Designing a minibinder against a Caldivirga MJ1316 domain protein

The target was the MJ1316 RNA cyclic group end recognition domain-containing protein from Caldivirga, or possibly one domain of it.

Target sequence: MFFKFMRILRVVGRNRLRDIFNRIIWTNVRNEYEVVILSRGEPGDVKVLPLEGLVKASKDGIVIGINGVESFIPYHRILLVRRSNGAVVYRKGMKFNS

Starting binder, 91 residues: MSLMELLFEGLVKLMAEFQGKSPSEVEAELRRLALEPGGKEKAMKVVMKNFSKMLKKFPSKFSEDTINSAYTKVGEIVDFFLKKVEKEEAQ

In silico complex, binder last:
Amino acid sequence: MFFKFMRILRVVGRNRLRDIFNRIIWTNVRNEYEVVILSRGEPGDVKVLPLEGLVKASKDGIVIGINGVESFIPYHRILLVRRSNGAVVYRKGMKFNS
Amino acid sequence: MSLMELLFEGLVKLMAEFQGKSPSEVEAELRRLALEPGGKEKAMKVVMKNFSKMLKKFPSKFSEDTINSAYTKVGEIVDFFLKKVEKEEAQ
């Protein structure tokens, strides 16, 4: 029964980043992950954000609370999603399951 | 019956089998939770907790992309149900 349900859930038009963030939210592991985003003026033009404040993943980006302020970060600014141990789960420009 | 209604029925039947309950008992419990203060989050958490337990019974059976997509889709199915309950309560 479970395998049949998982097969039925397949859909066209996947958003890989949204799916990754939704799993992080619903398995309650925000504190185990961080993102690297484009941020001009920072060293190397990037900024590392812990996902502890992650609120939701929308169609176009994430809503994340940083120092009590909610910010919207579009997916196109996200370069990398990784675990705190360094394991990479997403890298911009890398194609999988085509 | 809409596609989302069929998917929700499938989810409820799966949870019922997993919990050893009838589908009507599962749906009634989710509806009861949804009507409590903060109930949308409570209902979503119950579904997601059960879904995660089901996934843990089959380690390494699904790709990470499949698992990630499944959480998104289950969330959309539950959100559909929660909106339906909200509309019924507003009438």

The site was mostly helical and had three parts. Target M1, F2, F3, F5, M6 and L9 formed a hydrophobic patch, target R16, R18, D19, N22 and R23 made a polar stretch rich in positive charge, and target W26 offered a broad aromatic face beside T27.

Each round mutated the best design so far, called the reference. Every structure described here, like every gain, loss or tie, was computed rather than measured.

Round 1. Our model suggested that F51I, F62D and Y71H together greatly hindered recognition of the target. Binder F51 and F62 had rested on the hydrophobic patch, and Y71 on target R23, W26 and T27. The variant could not be placed reliably. Changing these aromatic residues at once probably removed too much packing, though no single mutation could be blamed.

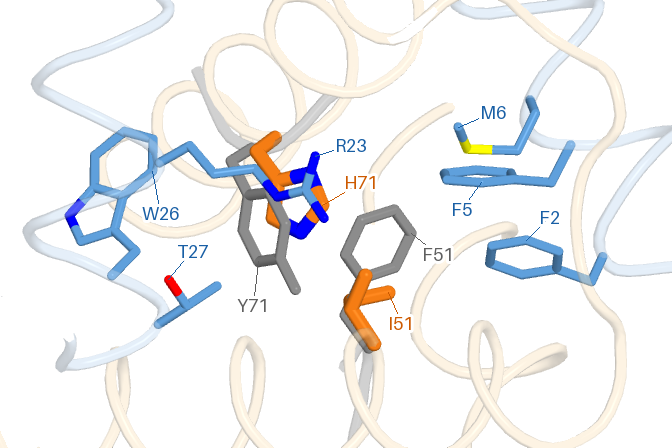
Y71H and F51I with target F2, F5, M6, R23, W26 and T27; old side chains are gray, new ones orange and target residues blue. Each close-up shows one of several predicted models, with close polar atoms joined by dashes; the text counts only contacts that most of the models share.

Round 2. For the binder carrying L11F, predicted association was on par with the reference, so leucine stayed. Both side chains reached from binder helix 1 to target F5. The larger ring found no additional partner, suggesting that either hydrophobic shape sufficed.

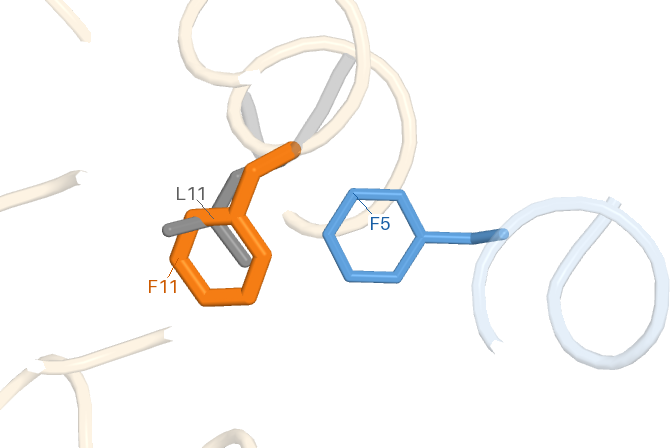
L11F beside target F5.

Round 3. As a result of F58Y, predicted affinity was lost. This binder loop residue still lay against target F2 and F3 after acquiring a hydroxyl. Elsewhere, binder K73 gained a hydrogen bond to the backbone of target L9, while binder K61 and N68 lost packing against target F3 and I20, respectively. Those shifts may have mattered, but the cause was unclear.

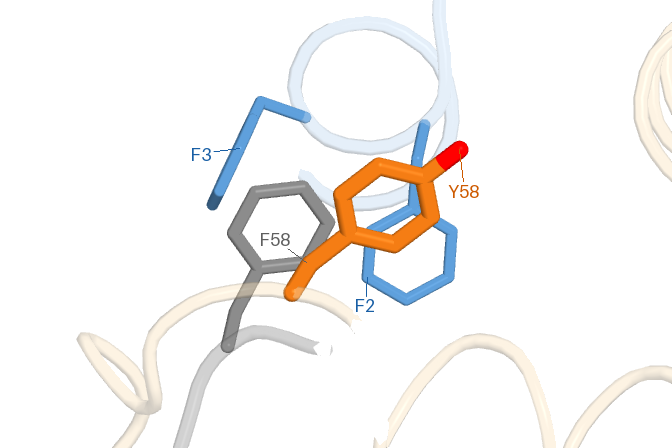
F58Y with target F2 and F3.

Round 4. The mutation examined here was Y71D, and modelled binding worsened. The tyrosine on binder helix 4 had spanned target R23, W26 and T27; with aspartate, no dependable complex emerged. A short carboxylate presumably could not replace the ring's broad surface, even with an arginine nearby.

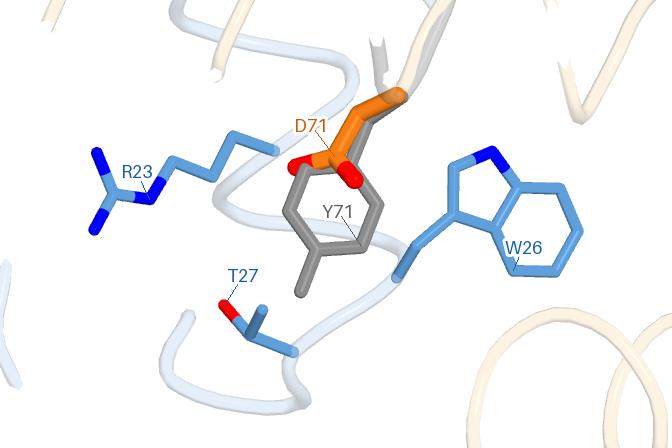
Y71D laid onto the reference pose, with target R23, W26 and T27.

Round 5. Once mutated by E76D, the binder was expected to bind more strongly, and it became the reference. Both acids formed a salt bridge from helix 4 to target R18. Aspartate is one methylene shorter and may have held that bridge with less flexibility to give up, although the contacts themselves showed no difference.

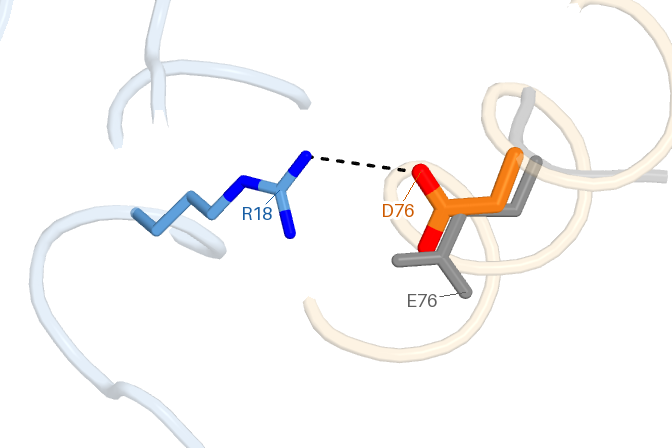
E76D beside target R18.

Round 6. Our model suggested that L14Y, F51H and I77K hindered recognition. Binder Y14 kept target F2 and F5 but lost M1. Binder H51 only grazed target M6, where phenylalanine had covered F2, F5 and M6, and binder position 77 remained marginal. All three mutations brought polarity toward the hydrophobic patch, a plausible shared cost.

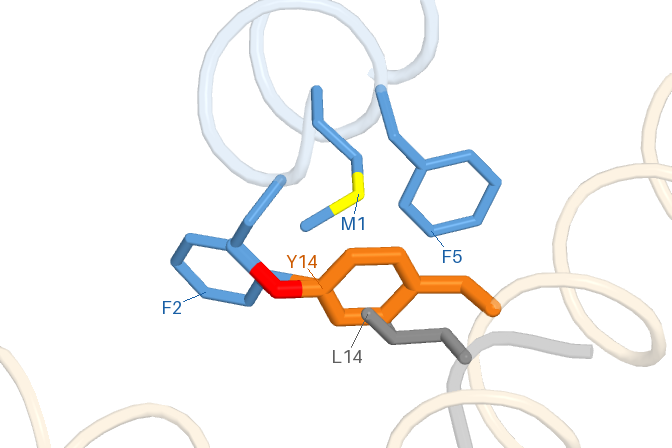
L14Y with target M1, F2 and F5.

Round 7. For the binder carrying T72W, predicted association was strongly disfavored relative to the reference. Threonine had leaned on target R18 and hydrogen-bonded to target D19 and N22. The model found no convincing placement for the variant. Tryptophan lacks that hydroxyl and was probably too bulky for this polar niche.

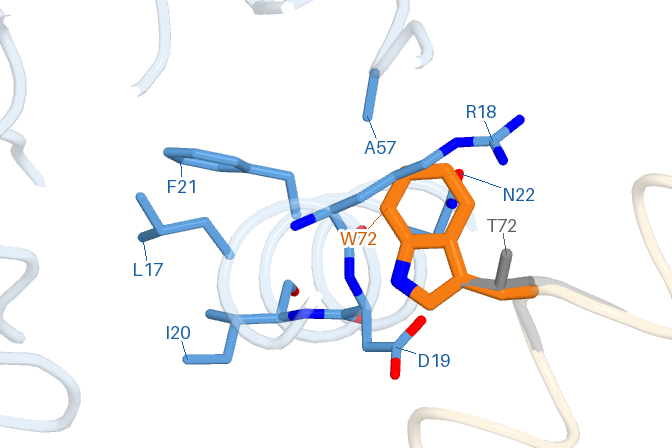
T72W laid onto the reference pose, with target residues including R18, D19 and N22.

Round 8. As a result of K45L, F51V and D76W, computed affinity was neither clearly gained nor lost, and the reference stood. Binder L45 picked up target T27, but V51 left the hydrophobic patch and W76 gave up the bridge to target R18. Helix 4 also lost some packing on target R23 and W26 while gaining some on R16. The contacts did not explain why these losses cost so little.

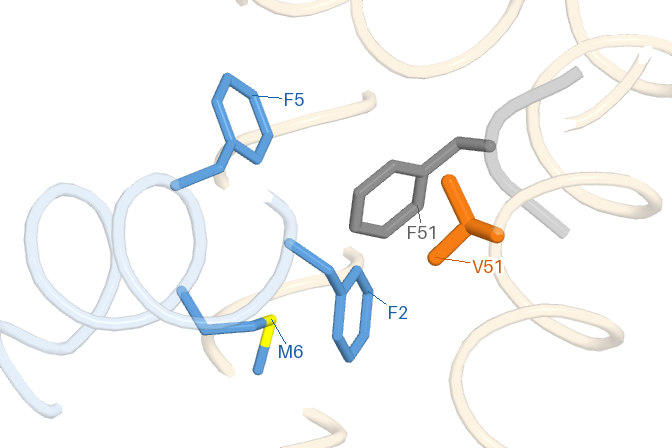
F51V with target F2, F5 and M6.

Round 9. It was F18H that came next, and predicted binding worsened. Neither side chain at this helix 1 position touched the target consistently, so the interface offered no explanation. Phenylalanine may have supported the binder's own fold better than the more polar histidine.

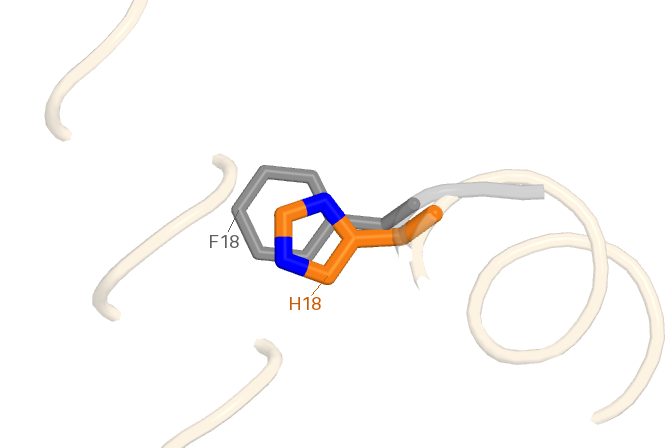
F18H, with no target residue close enough to be drawn.

Round 10. With F62Y, D65Q and T66Y, the binder was expected to bind about as strongly, and none was kept. Binder Y62 retained target F3 and M6 but lost F2, and Q65 shed contacts that were already faint. Binder Y66 traded a hydrogen bond with target R10 for one to the M6 backbone, and lay against target M6 and V11. Together with shifts elsewhere, these gains and losses may have cancelled.

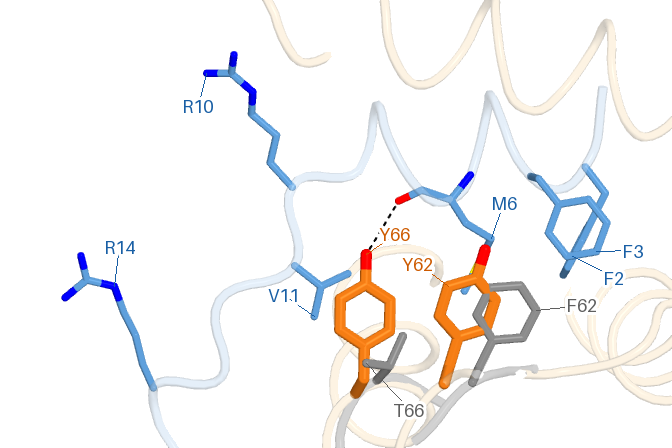
F62Y and T66Y with target F2, F3, M6, R10, V11 and R14.

Round 11. Our model suggested that K45I severely hindered recognition. Both residues merely brushed target W26, and binder K73 even gained contact with target V12, so the contacts left the drop unexplained. A beta-branched side chain may have suited binder helix 3 poorly. Lost charge was a less persuasive reason, since leucine had been tolerated in the combination of round 8.

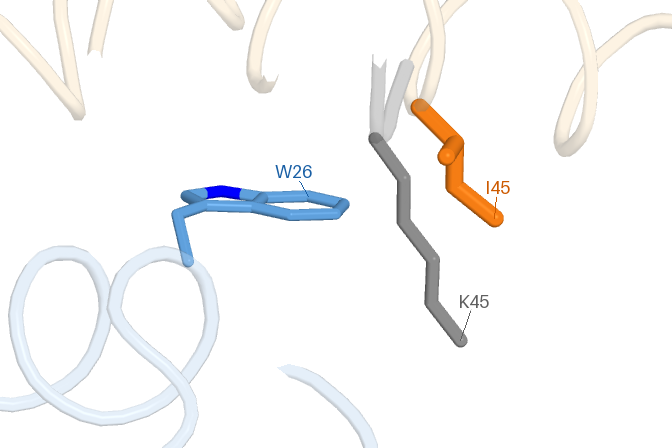
K45I beside target W26.

Round 12. For the binder carrying L14R, E64D and I67W, modelled association was disfavored. Binder R14 still met target M1, F2 and F5, binder D64 and W67 both kept target R23, and binder K73 added contacts with target V12 and G13. Placing a charge against the hydrophobic patch may have been costly, since it must shed water there, but that mutation was not tested alone.

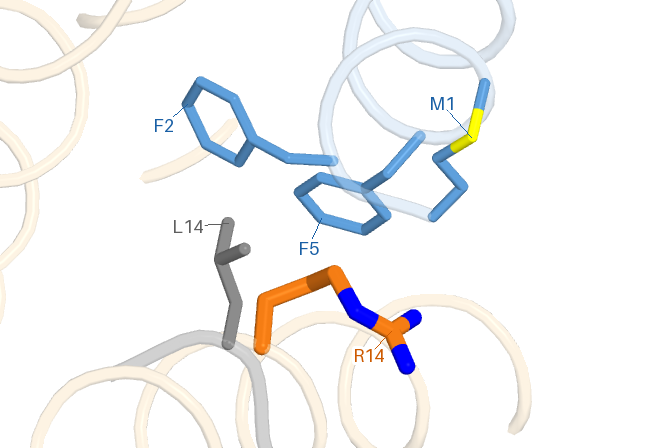
L14R with target M1, F2 and F5.

Round 13. As a result of M48K, D65W and A70Y, much predicted affinity was lost. Binder M48 had covered target W26, binder A70 had sat against target M6, and binder D65 had skimmed target R14 and R16. The variant's placement was uncertain. Either the charge at a hydrophobic contact or the extra bulk on helix 4 could have contributed.

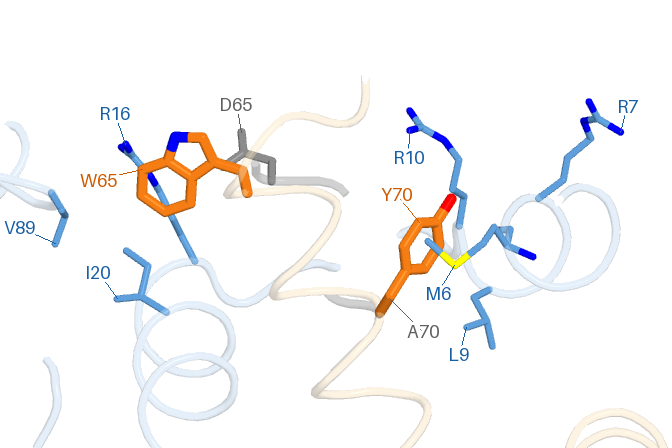
D65W and A70Y laid onto the reference pose, with target residues including M6, L9, R10, R16 and I20.

Round 14. This round concerned L14A, S52H and L55V, and computed binding worsened. Binder A14 reached only target M1, giving up F2 and F5. Binder V55 kept target F2, and binder H52 settled against target T27. New contacts arose elsewhere with target M1 and F5, but perhaps did not make up for trimming both leucines.

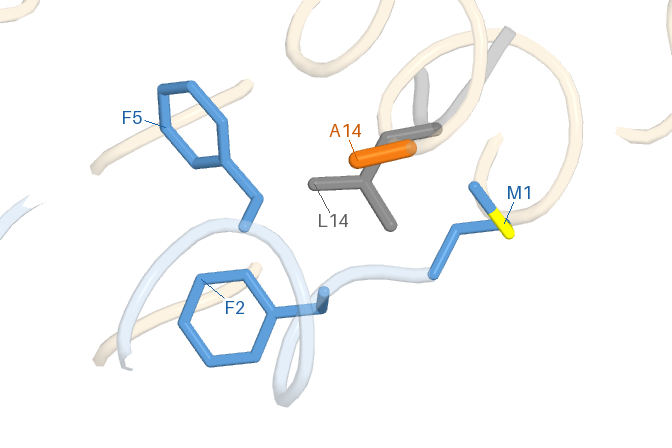
L14A with target M1, F2 and F5.

Round 15. Once mutated by G75Y, the binder was expected to bind more strongly, and this mutation joined E76D in the reference. Glycine had made no lasting contact, whereas tyrosine lay against target W26. The ring probably covered unused aromatic surface, and replacing a flexible glycine may also have steadied helix 4.

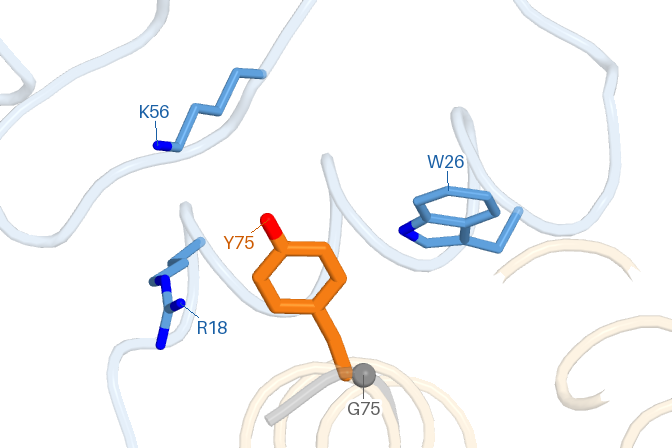
G75Y with target R18, W26 and K56.

Round 16. Our model suggested that S52N, F58Y and V74T enhanced recognition, and all three were carried forward. Binder N52 turned a glancing contact into a hydrogen bond with the backbone of target W26. Binder Y58 kept target F2 and F3, and T74 remained peripheral. Binder S60 replaced K61 against target F3, binder D65 bridged to target R16, and binder F62 lost target F2. F58Y alone had been unfavorable in round 3, so its companions or the changed background likely made the difference.

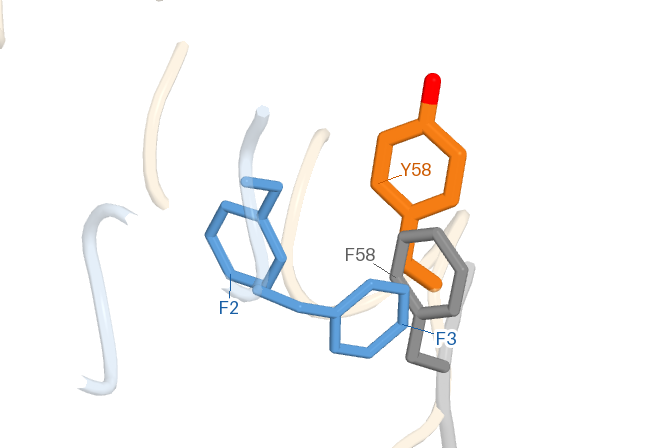
F58Y beside target F2 and F3.

Round 17. For the binder carrying A70M, predicted association roughly matched the reference, which kept alanine. Both residues touched target M6, but with methionine, binder F51 and S60 lost target F2 and F3, respectively. The longer side chain apparently fitted without any net benefit.

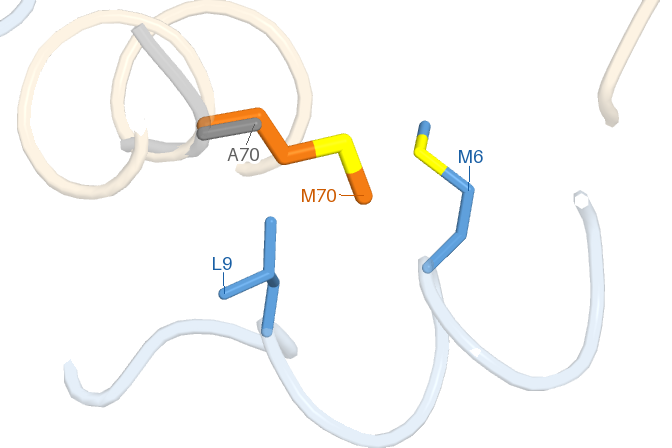
A70M with target M6 and L9.

Round 18. As a result of K45Q, L55F and F62D, predicted affinity hardly moved, and the reference was retained. Binder D62 lost the packing on target F3 and M6, only grazing M6 and R10. However, binder F55 now covered target M6 as well as F2, binder Q45 met target W26, and binder F51 regained target F5. These gains may have compensated for the missing ring.

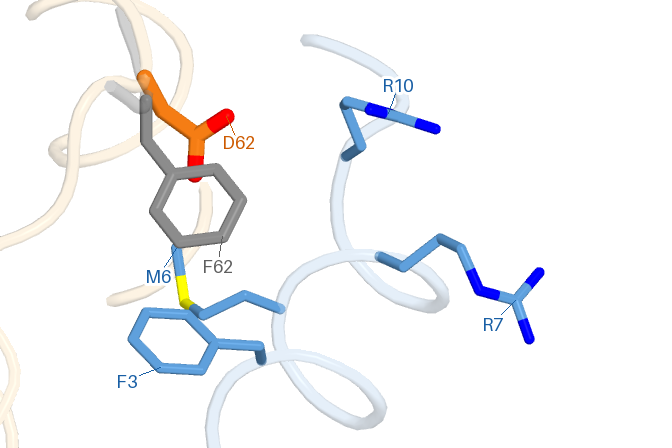
F62D with target F3, M6, R7 and R10.

Round 19. The mutations in question were L14V, Y71V and T74E, and modelled binding worsened sharply. Binder L14 had covered target M1, F2 and F5, binder Y71 had spanned target N22, R23, W26 and T27, and binder T74 had lain near target F5 and L9. No trustworthy pose remained. Shrinking two broad contacts while adding charge near the hydrophobic patch was a plausible cause.

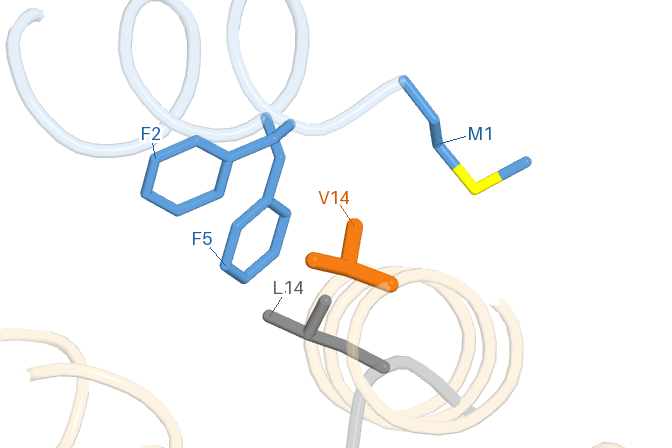
L14V with target M1, F2 and F5.

The best design came from round 16 and carried S52N, F58Y, V74T, G75Y and E76D. It was predicted to be far better than the start, with a confidently modelled interface.

Final sequence: MSLMELLFEGLVKLMAEFQGKSPSEVEAELRRLALEPGGKEKAMKVVMKNFNKMLKKYPSKFSEDTINSAYTKTYDIVDFFLKKVEKEEAQ

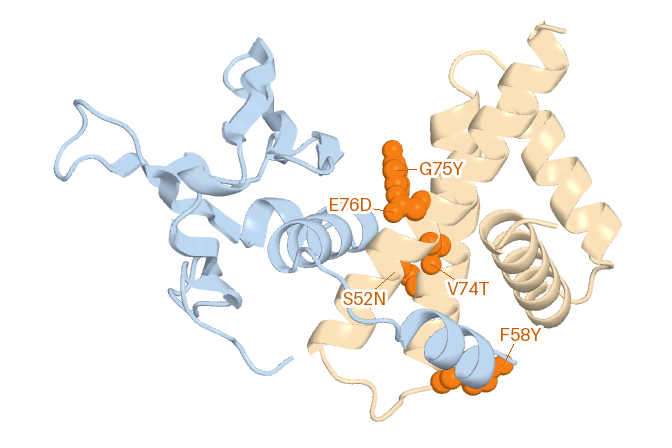
The final complex, with the target pale blue, the binder pale orange and side chains that differ from the start as orange spheres.

Against the target's hydrophobic patch, the predictions favored nonpolar or aromatic binder residues: L11, L14, F51, M54, L55, Y58 and F62. Every combination that replaced L14 fared worse, whereas F51 and F62 could be replaced in some. Around target W26, they favored binder rings at 71 and 75, supported by M44, M48 and a hydrogen bond from N52. Along the polar stretch, the preferred binder had hydrogen-bonding N68 and T72, with E64, D65 and D76 pairing with target R23, R16 and R18, respectively; the shorter acid did better at 76.

The predictions argued against aspartate at binder position 71, tryptophan at 72, isoleucine at 45 and histidine at 18. Less certainly, because the evidence came from combined mutations, they also discouraged shrinking the binder's hydrophobic contacts or making them polar unless a neighbor could take over the packing.